Biochemist: The target is FAD assembly factor SdhE from Aliarcobacter cryaerophilus.

Target sequence: MIVLLKKKYDDLTYSERLFVNDIFENATKEDLEVLKNIYFIDMEDIKEIFLTSPYSDDKIFLEILKDYKCK

Starting nanobody, numbered sequentially: EVQLVESGGGLVQPGGSLRLSCAASGFTLAIYPMAWFRQAPGKEREGVSGIIAILGRIYYADSVKGRFTISSDNAKNTVYLQMNSLRPEDTAVYYCARSTNPFLDILAPENMDYWGKGTLVTVSS

Predicted starting complex, target first:
């Protein structure tokens, strides 16, 4: 089971780390909308994990996250 | 674009084993309910097994429990169906399918929004 609530990247289990790595590398807008609207995952938790991860300089994913604030 | 490509079907003797693969592209597989369905000639498409990786949930039809194992490799964006102790009645075209809603019956074909083309499994002496 994947639980991301109020975590930083280094707090994640192995399975959670694999999951978020896949999200950071490959997630589409649809993926993120399903996480938010169907699974009720707070996108701020995703952002905090991302910003504390080895992926934190990936401008593409940061731009995707910014679109959620405008909605 | 969302694509699902099944592979691993073939001809096998009763009691044999096969491993089916479903390679997904265009979405993050771990987020979405994924399921295997099958359709034998003259029959309706029926749910076989499902997995919701993000929730850690796995489902089986009663007819395959103990013989089939569903799994996923999220790094490869791929779902597998290990089929053991195969019987002639397992002969069918096997389909991989995706849903967007984990609250719906994962083994109901009407709840799926994308389907693969299918892979044929024949179990015969």
């Amino acid at each position: 089971m994947i639980v991301l609530l109020k975590k930083k990247y280094d707090d994640l289990t192995y399975s959670e780390r694999l999951f978020v790595n896949d999200i950071f590398e490959n997630a589409t807008k649809e993926d993120l909308e399903v996480l938010k609207n169907i699974y009720f995952i707070d996108m701020e938790d995703i952002k905090e994990i991302f910003l504390t991860s080895p992926y934190s300089d990936d401008k593409i994913f940061l731009e995707i996250l910014k679109d959620y604030k405008c909605k | 674009e969302v694509q699902l490509v099944e592979s691993g079907g073939g001809l096998v003797q009763p009691g044999g084993s096969l491993r089916l693969s479903c390679a997904a592209s265009g979405f993050t597989l771990a987020i979405y309910p994924m399921a295997w369905f099958r359709q034998a000639p003259g029959k309706e498409r029926e749910g076989v097994s499902g997995i919701i990786a993000i929730l850690g949930r796995i489902y089986y039809a009663d007819s395959v429990k103990g013989r089939f194992t569903i799994s996923s490799d999220n790094a490869k964006n791929t779902v597998y169906l290990q089929m053991n102790s195969l019987r002639p009645e397992d002969t069918a075209v096997y389909y991989c399918a995706r849903s967007t809603n984990p609250f719906l019956d994962i083994l109901a074909p009407e709840n799926m929004d994308y389907w693969g083309k299918g892979t044929l499994v024949t179990v015969s002496s």

Structural biologist: All structures and effects on binding here are computed predictions, not measurements.

Biochemist: The first trial changes the binder by Gly26→Arg + Ile52→Leu + Leu55→Ala. What do those residues touch?

Structural biologist: Leu55 rests against target Tyr39, which Ile52 only grazes, and Gly26 brushes target Thr28. Predicted affinity decreases, with no reliable placement for the binder. Alanine may leave the tyrosine ring uncovered, though any of the changes could be responsible.

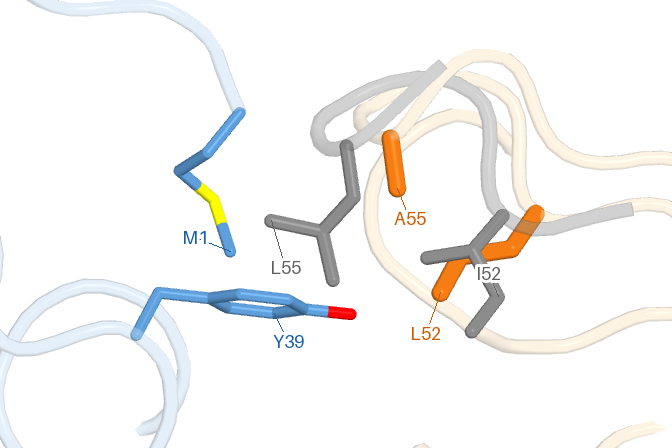
Leu55→Ala and Ile52→Leu near target Met1 and Tyr39, with old side chains gray, new ones orange and target residues blue. In every panel, a dashed line is a polar contact in that particular model; the text counts only contacts that most of the models share.

Biochemist: What about Ile31→Trp + Ile54→Met + Phe103→Met?

Structural biologist: In CDR1, Ile31 contacts target Phe19, Ile23, Asp31, Val34, Leu35 and Tyr39, and its backbone hydrogen-bonds to that tyrosine. In CDR2, Ile54 meets target Ile2, Phe19 and Tyr39, pairing backbones with Ile2. Phe103 skims target Ile38. The set is predicted to be very harmful, and the pose becomes uncertain. Tryptophan may be too large for so enclosed a site.

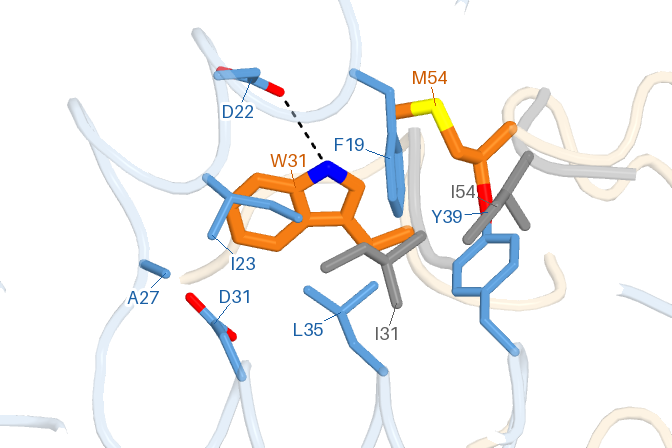
Ile31→Trp and Ile54→Met with target residues including Phe19, Ile23, Leu35 and Tyr39.

Biochemist: And Thr28→Val + Ile31→Ser + Arg98→Ala?

Structural biologist: Binder Thr28 touches target Ile23 and hydrogen-bonds to target Asp31 through side chain and backbone. Ile31 fills the mostly hydrophobic site, and Arg98 forms a salt bridge with target Glu30. Predicted affinity falls, and no dependable pose emerges. Losing nonpolar bulk, a hydroxyl and a charge together leaves several plausible causes.

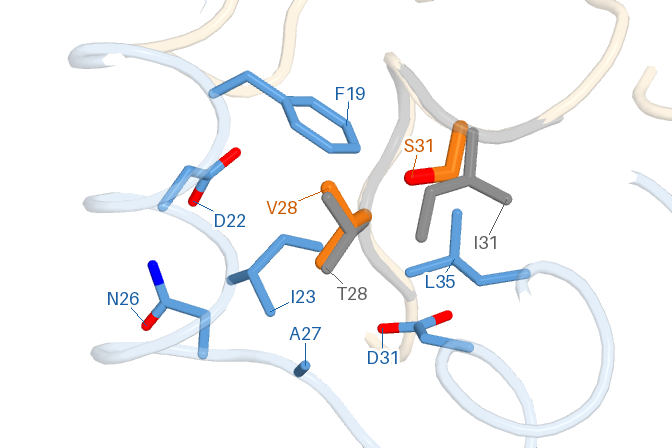
Ile31→Ser and Thr28→Val, overlaid on the parent's pose, near target Phe19, Ile23 and Asp31.

Biochemist: How does Tyr32→Ser + Pro33→Arg + Arg98→Leu fare?

Structural biologist: Tyr32 lies against target Asp31 and Val34, hydrogen-bonding to the aspartate's side chain and backbone. Pro33 grazes target Tyr39, and Arg98 pairs with target Glu30. Predicted affinity drops sharply, without a trustworthy pose. Serine probably cannot match tyrosine's reach, and leucine cannot make a salt bridge.

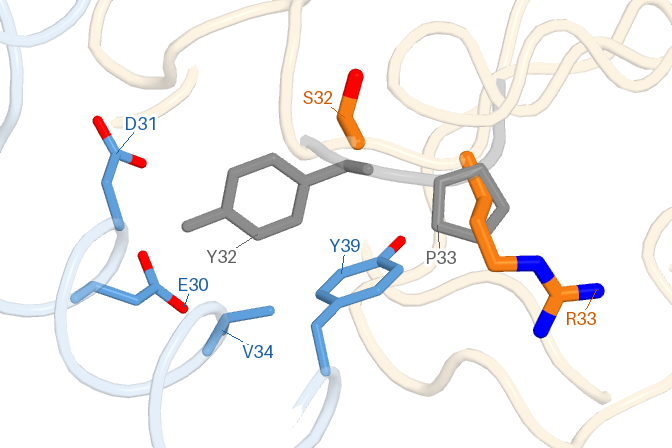
Tyr32→Ser and Pro33→Arg, overlaid on the parent's pose, beside target Glu30, Asp31, Val34 and Tyr39.

Biochemist: What happens with Ile52→Val + Gly56→Met + Arg98→His?

Structural biologist: Ile52 is at the fringe of target Tyr39, Gly56 has no lasting contact, and Arg98 supplies the bridge to target Glu30. This is predicted to be very harmful, leaving the binder's position unresolved. Histidine is shorter and mostly neutral, so the bridge may fail; replacing glycine could also strain CDR2.

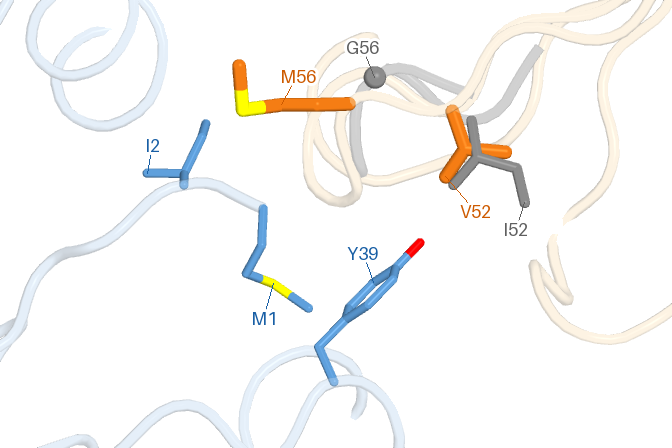
Gly56→Met and Ile52→Val near target Met1, Ile2 and Tyr39.

Biochemist: Take Ala30→Tyr + Ile54→Val + Phe103→Ile.

Structural biologist: Ala30 and Ile54 both touch target Phe19, with Ile54 also meeting target Ile2 and Tyr39. Phe103 just reaches target Ile38. Predicted affinity decreases, and the pose is unclear. Tyrosine might crowd the target's phenylalanine, or valine might fall short of its partners.

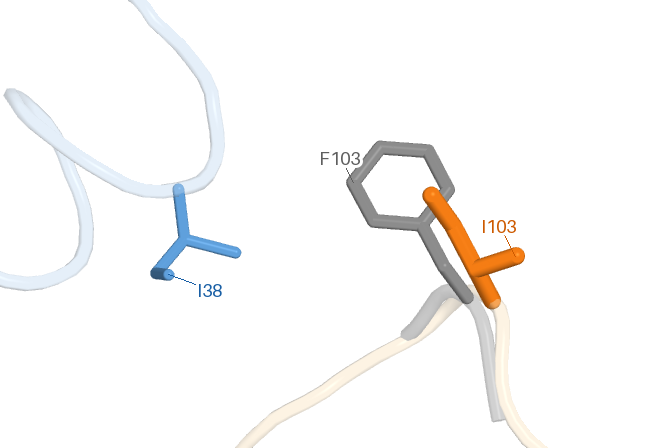
Phe103→Ile, overlaid on the parent's pose, beside target Ile38.

Biochemist: What of Gly26→Ile + Ile31→Val + Leu55→Glu?

Structural biologist: Gly26 brushes target Thr28, Ile31 occupies the hydrophobic site, and Leu55 covers target Tyr39. The combination is predicted to be harmful, with no convincing pose. Valine is a modest trim, so I would sooner suspect a charge against the target's ring or the loss of glycine's flexibility.

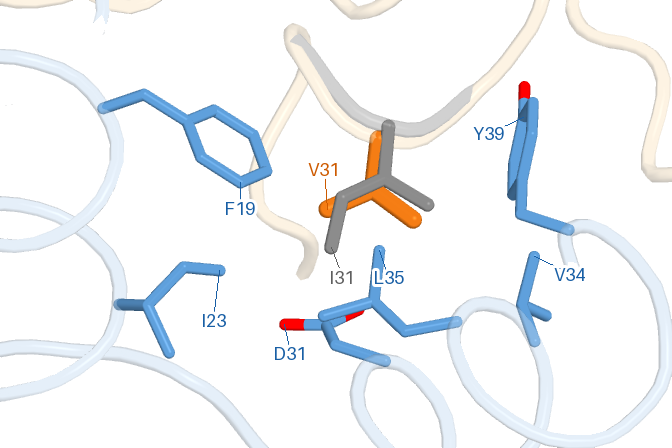
Ile31→Val among target Phe19, Ile23, Asp31, Val34, Leu35 and Tyr39.

Biochemist: And Thr28→Leu + Arg57→Ile + Phe103→Asn?

Structural biologist: Binder Thr28 engages target Ile23 and Asp31, Arg57 has no consistent partner, and Phe103 skims target Ile38. Predicted affinity increases, making this the parent sequence. The pose shifts, and Leu28 spreads across target Asp22, Ile23, Asn26, Ala27 and Asp31, keeping the backbone hydrogen bond. Neither Ile57 nor Asn103 makes steady contact. Broader packing may outweigh the lost hydroxyl, though leucine's share is not isolated.

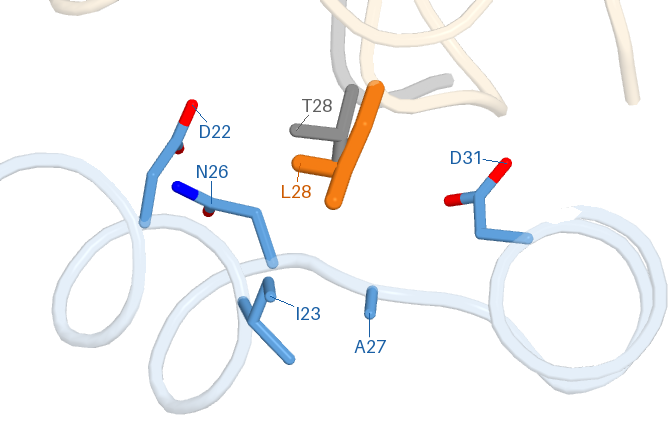
Thr28→Leu against target Asp22, Ile23, Asn26, Ala27 and Asp31.

Biochemist: From there, what does Leu28→Phe + Leu55→Arg + Pro102→Leu do?

Structural biologist: Leu28 sits in that patch around target Ile23, Leu55 now touches target Ile2 as well as Tyr39, and Pro102 in CDR3 rests on target Ile38 and Tyr39. A large decrease in affinity is predicted, with no settled pose. The ring may fit poorly, arginine brings charge to nonpolar contacts, and losing proline could loosen CDR3.

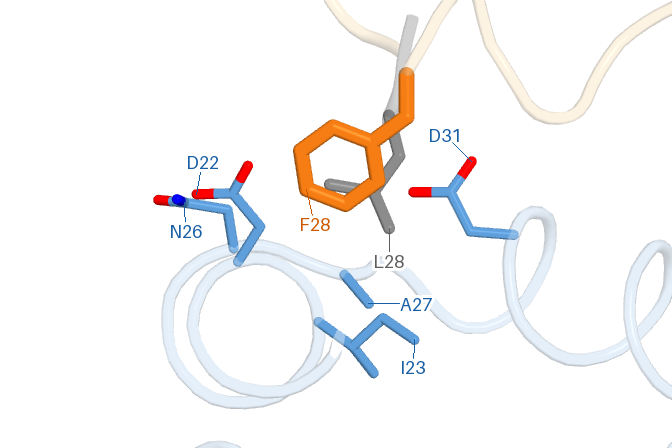
Leu28→Phe beside target Asp22, Ile23, Asn26, Ala27 and Asp31.

Biochemist: What about Ile52→Phe alone?

Structural biologist: Ile52 makes only glancing contact with target Tyr39. The change is predicted to be very harmful. Phe52 does lie against the tyrosine, but binder Pro102 loses its contact there. The larger ring seems to gain one interaction by disturbing another.

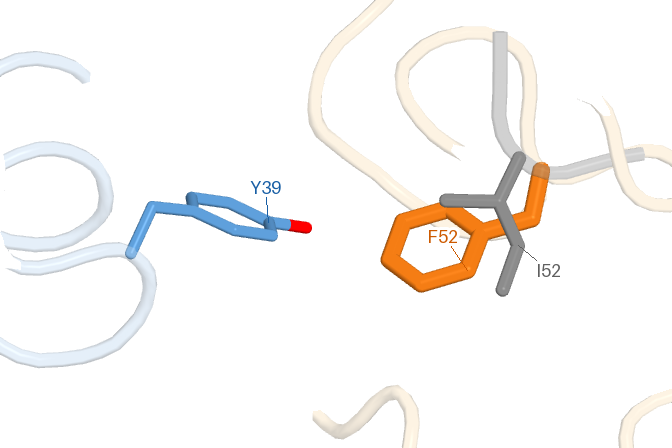
Ile52→Phe next to target Tyr39.

Biochemist: How about Phe27→Leu + Ile31→Tyr + Ile54→Val?

Structural biologist: Phe27 grazes target Asp31. Ile31 now contacts target Phe19, Asp31, Val34 and Leu35, still hydrogen-bonding to Tyr39, while Ile54 meets target Ile2, Phe19 and Tyr39. Predicted affinity falls steeply, and the binder cannot be placed reliably. As with tryptophan, an aromatic ring may overfill the site at binder position 31, although the accompanying changes cloud that reading.

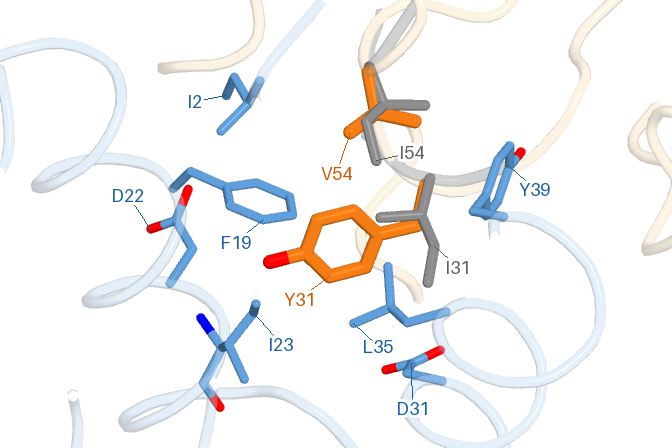
Ile31→Tyr and Ile54→Val with target residues including Ile2, Phe19, Leu35 and Tyr39.

Biochemist: And Gly26→Ala + Ile31→Pro + Pro102→Ala?

Structural biologist: Gly26 borders target Thr28, Ile31 combines packing with its backbone bond to target Tyr39, and Pro102 touches target Ile38 and Tyr39. Together they are predicted to be very harmful, and the pose is undetermined. Each alters backbone freedom, so CDR1 and CDR3 may both change shape.

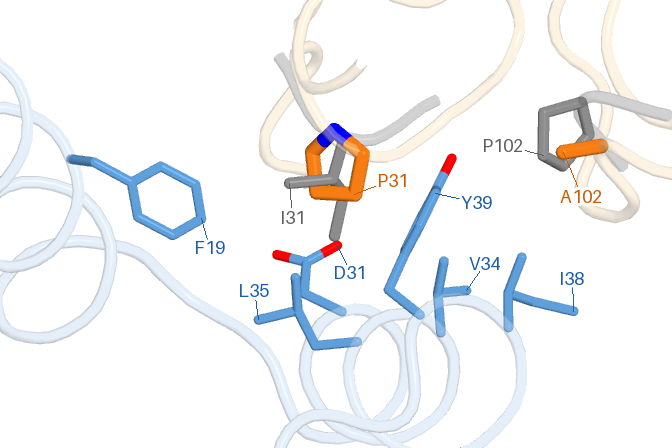
Ile31→Pro and Pro102→Ala near target Phe19, Val34, Leu35, Ile38 and Tyr39.

Biochemist: What comes of Phe27→Arg + Leu28→Arg + Ile31→Gln?

Structural biologist: All three touch target Asp31, Phe27 only faintly. Leu28 also covers target Ile23, and Ile31 meets target Phe19, Val34 and Leu35. Predicted affinity decreases greatly, with no credible pose. Nearby target aspartates might seem to invite arginine, but stripping CDR1 of these hydrophobic side chains probably costs more than charge can repay.

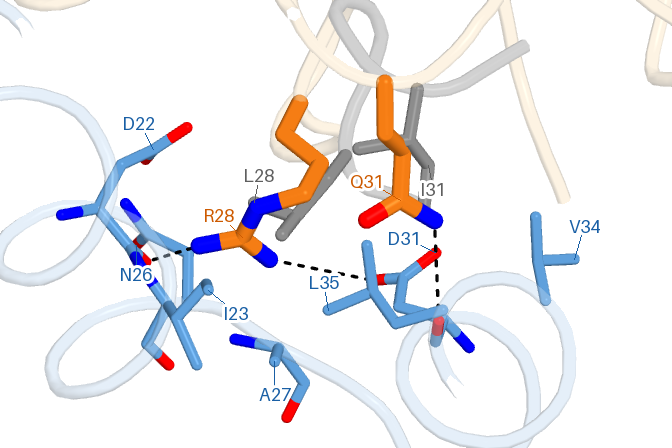
Leu28→Arg and Ile31→Gln near target Asp22, Ile23, Asp31, Val34 and Leu35.

Biochemist: What does Leu28→Glu do by itself?

Structural biologist: Leu28 spans target Asp22, Ile23, Asn26, Ala27 and Asp31. This one is predicted to be very harmful. Glu28 keeps target Ile23 and Asp31, including the backbone bond, but puts its negative charge near target Asp22. Repulsion and reduced packing likely dominate, even though binder Ile31 regains packing with target Ile23 and Tyr39.

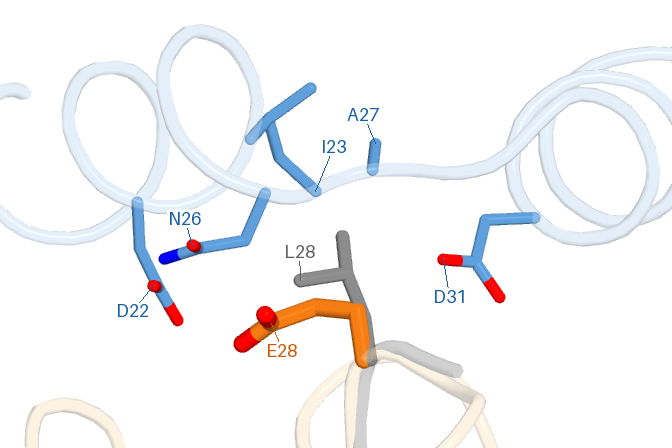
Leu28→Glu among target Asp22, Ile23, Asn26, Ala27 and Asp31.

Biochemist: And Leu28→Asn?

Structural biologist: The same leucine, covering the patch around target Ile23, gives way to a neutral amide. Predicted affinity drops heavily. Asn28 hydrogen-bonds to target Asp22 and retains the backbone bond to Asp31, but the packing is gone. Binder Ala30 picks up target Phe19, and Ile31 adds target Ile23 and Tyr39, without compensating. Repulsion cannot explain this loss, so nonpolar coverage appears to matter.

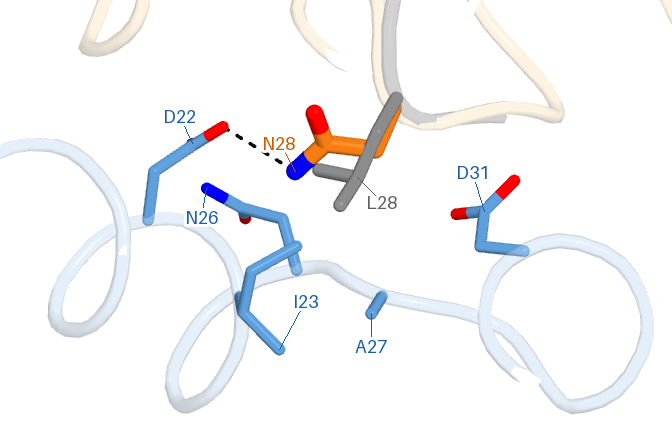
Leu28→Asn beside target Asp22, Ile23, Asn26, Ala27 and Asp31.

Biochemist: What about Leu28→Ile?

Structural biologist: Leucine's contacts, from target Asp22 to Asp31, are again at stake. The change is predicted to be helpful and enters the parent sequence. Ile28 keeps the same partners and backbone bond, while binder Tyr32 gains a hydrogen bond to the backbone of target Asp31. Branching closer to the backbone may seat CDR1 better while preserving hydrophobic cover.

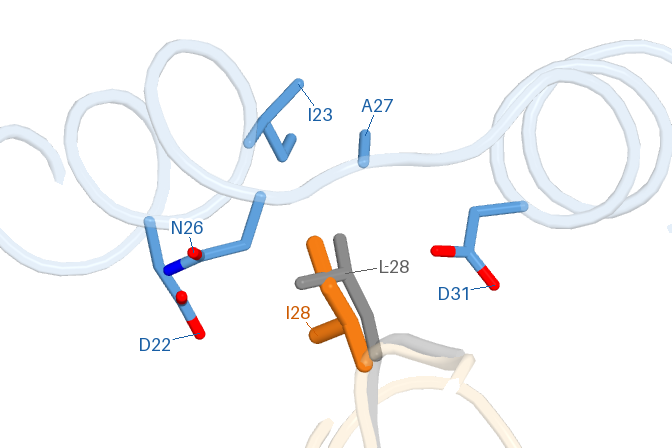
Leu28→Ile against target Asp22, Ile23, Asn26, Ala27 and Asp31.

Biochemist: How does Ile28→Val + Ile31→Val + Leu55→Trp fare?

Structural biologist: Ile28 covers the patch around target Ile23, Ile31 sits against target Phe19, Asp31, Val34 and Leu35, and Leu55 touches target Tyr39. Predicted affinity rises, and this becomes the parent sequence. All three replacements keep their predecessors' contacts. Binder Ala30 regains target Phe19, and Ile54 recovers its backbone bond with target Ile2. Smaller valines may let the loops settle while tryptophan offers the tyrosine a broader face, but the credit cannot be divided. Each valine appeared earlier in an unfavorable set, so its context evidently matters.

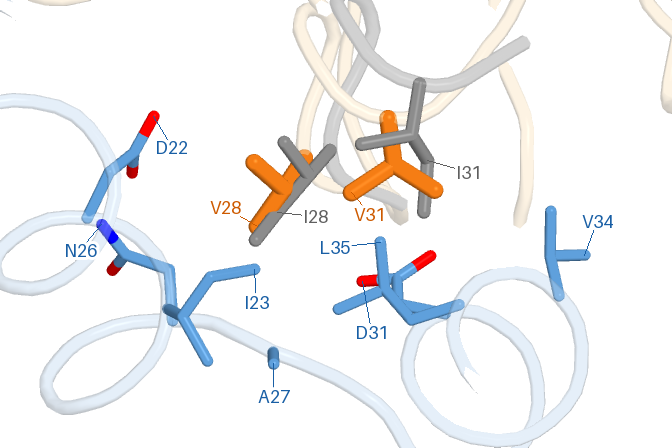
Ile28→Val and Ile31→Val with target residues including Ile23, Asp31, Val34 and Leu35.

Biochemist: And Gly26→Gln + Thr100→Val + Pro102→Met?

Structural biologist: Gly26 brushes target Thr28, Thr100 skirts target Glu30, Val34 and Ile38, and Pro102 rests on target Ile38 and Tyr39. The set is predicted to be very harmful, so the parent sequence stands. Gln26 and Val100 remain marginal contacts, while Met102 keeps Tyr39 but loses Ile38. Binder Ile54 gains packing with target Ile2. The lost contact and proline's rigidity may matter, but contacts alone hardly explain so large a decrease.

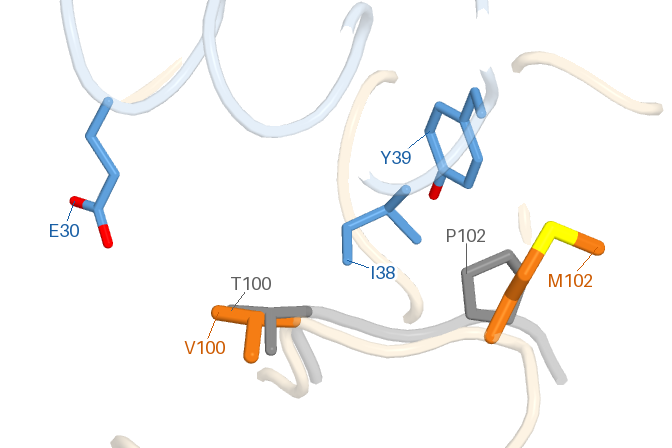
Pro102→Met and Thr100→Val near target Glu30, Ile38 and Tyr39.

Biochemist: Which design is best overall?

Structural biologist: The one carrying Thr28→Val + Ile31→Val + Leu55→Trp + Arg57→Ile + Phe103→Asn. Its predicted affinity is far above the starting nanobody's, and its interface is modelled with confidence.

Final sequence: EVQLVESGGGLVQPGGSLRLSCAASGFVLAVYPMAWFRQAPGKEREGVSGIIAIWGIIYYADSVKGRFTISSDNAKNTVYLQMNSLRPEDTAVYYCARSTNPNLDILAPENMDYWGKGTLVTVSS

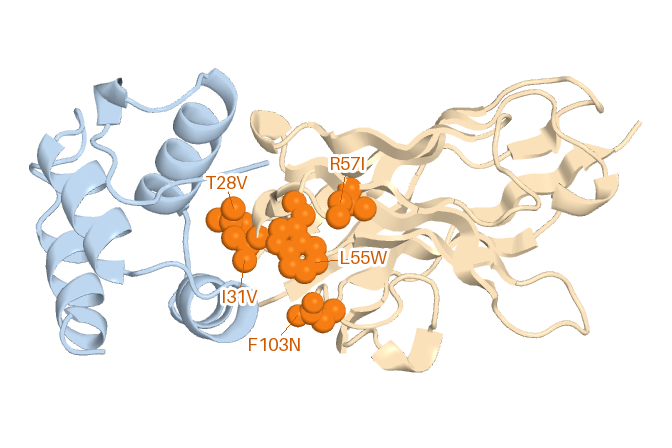
The whole final complex, with the target pale blue, the binder pale orange and side chains that differ from the start as orange spheres.

Biochemist: So what does this target want from a binder?

Structural biologist: The predictions favor compact hydrophobic side chains in CDR1. The clearest evidence is at binder position 28, beside target Ile23, where isoleucine beats leucine, glutamate and asparagine do far worse, and valine serves in the best design. Binder position 31 accepts valine or isoleucine against target Phe19, Val34 and Leu35. Around target Tyr39, the favored arrangement is binder Ile54, Trp55 and Pro102, with the proline also reaching target Ile38. Polar support comes from binder Tyr32 bonding to target Asp31 and binder Arg98 pairing with target Glu30, although binder Asp113 remains near that like charge.

The predictions argue against glutamate or asparagine at binder position 28 and phenylalanine at 52. More tentatively, since these were only tried in combination, they disfavor aromatic, polar or proline residues at binder position 31, and replacing the binder's Gly26, Ile54, Arg98 or Pro102.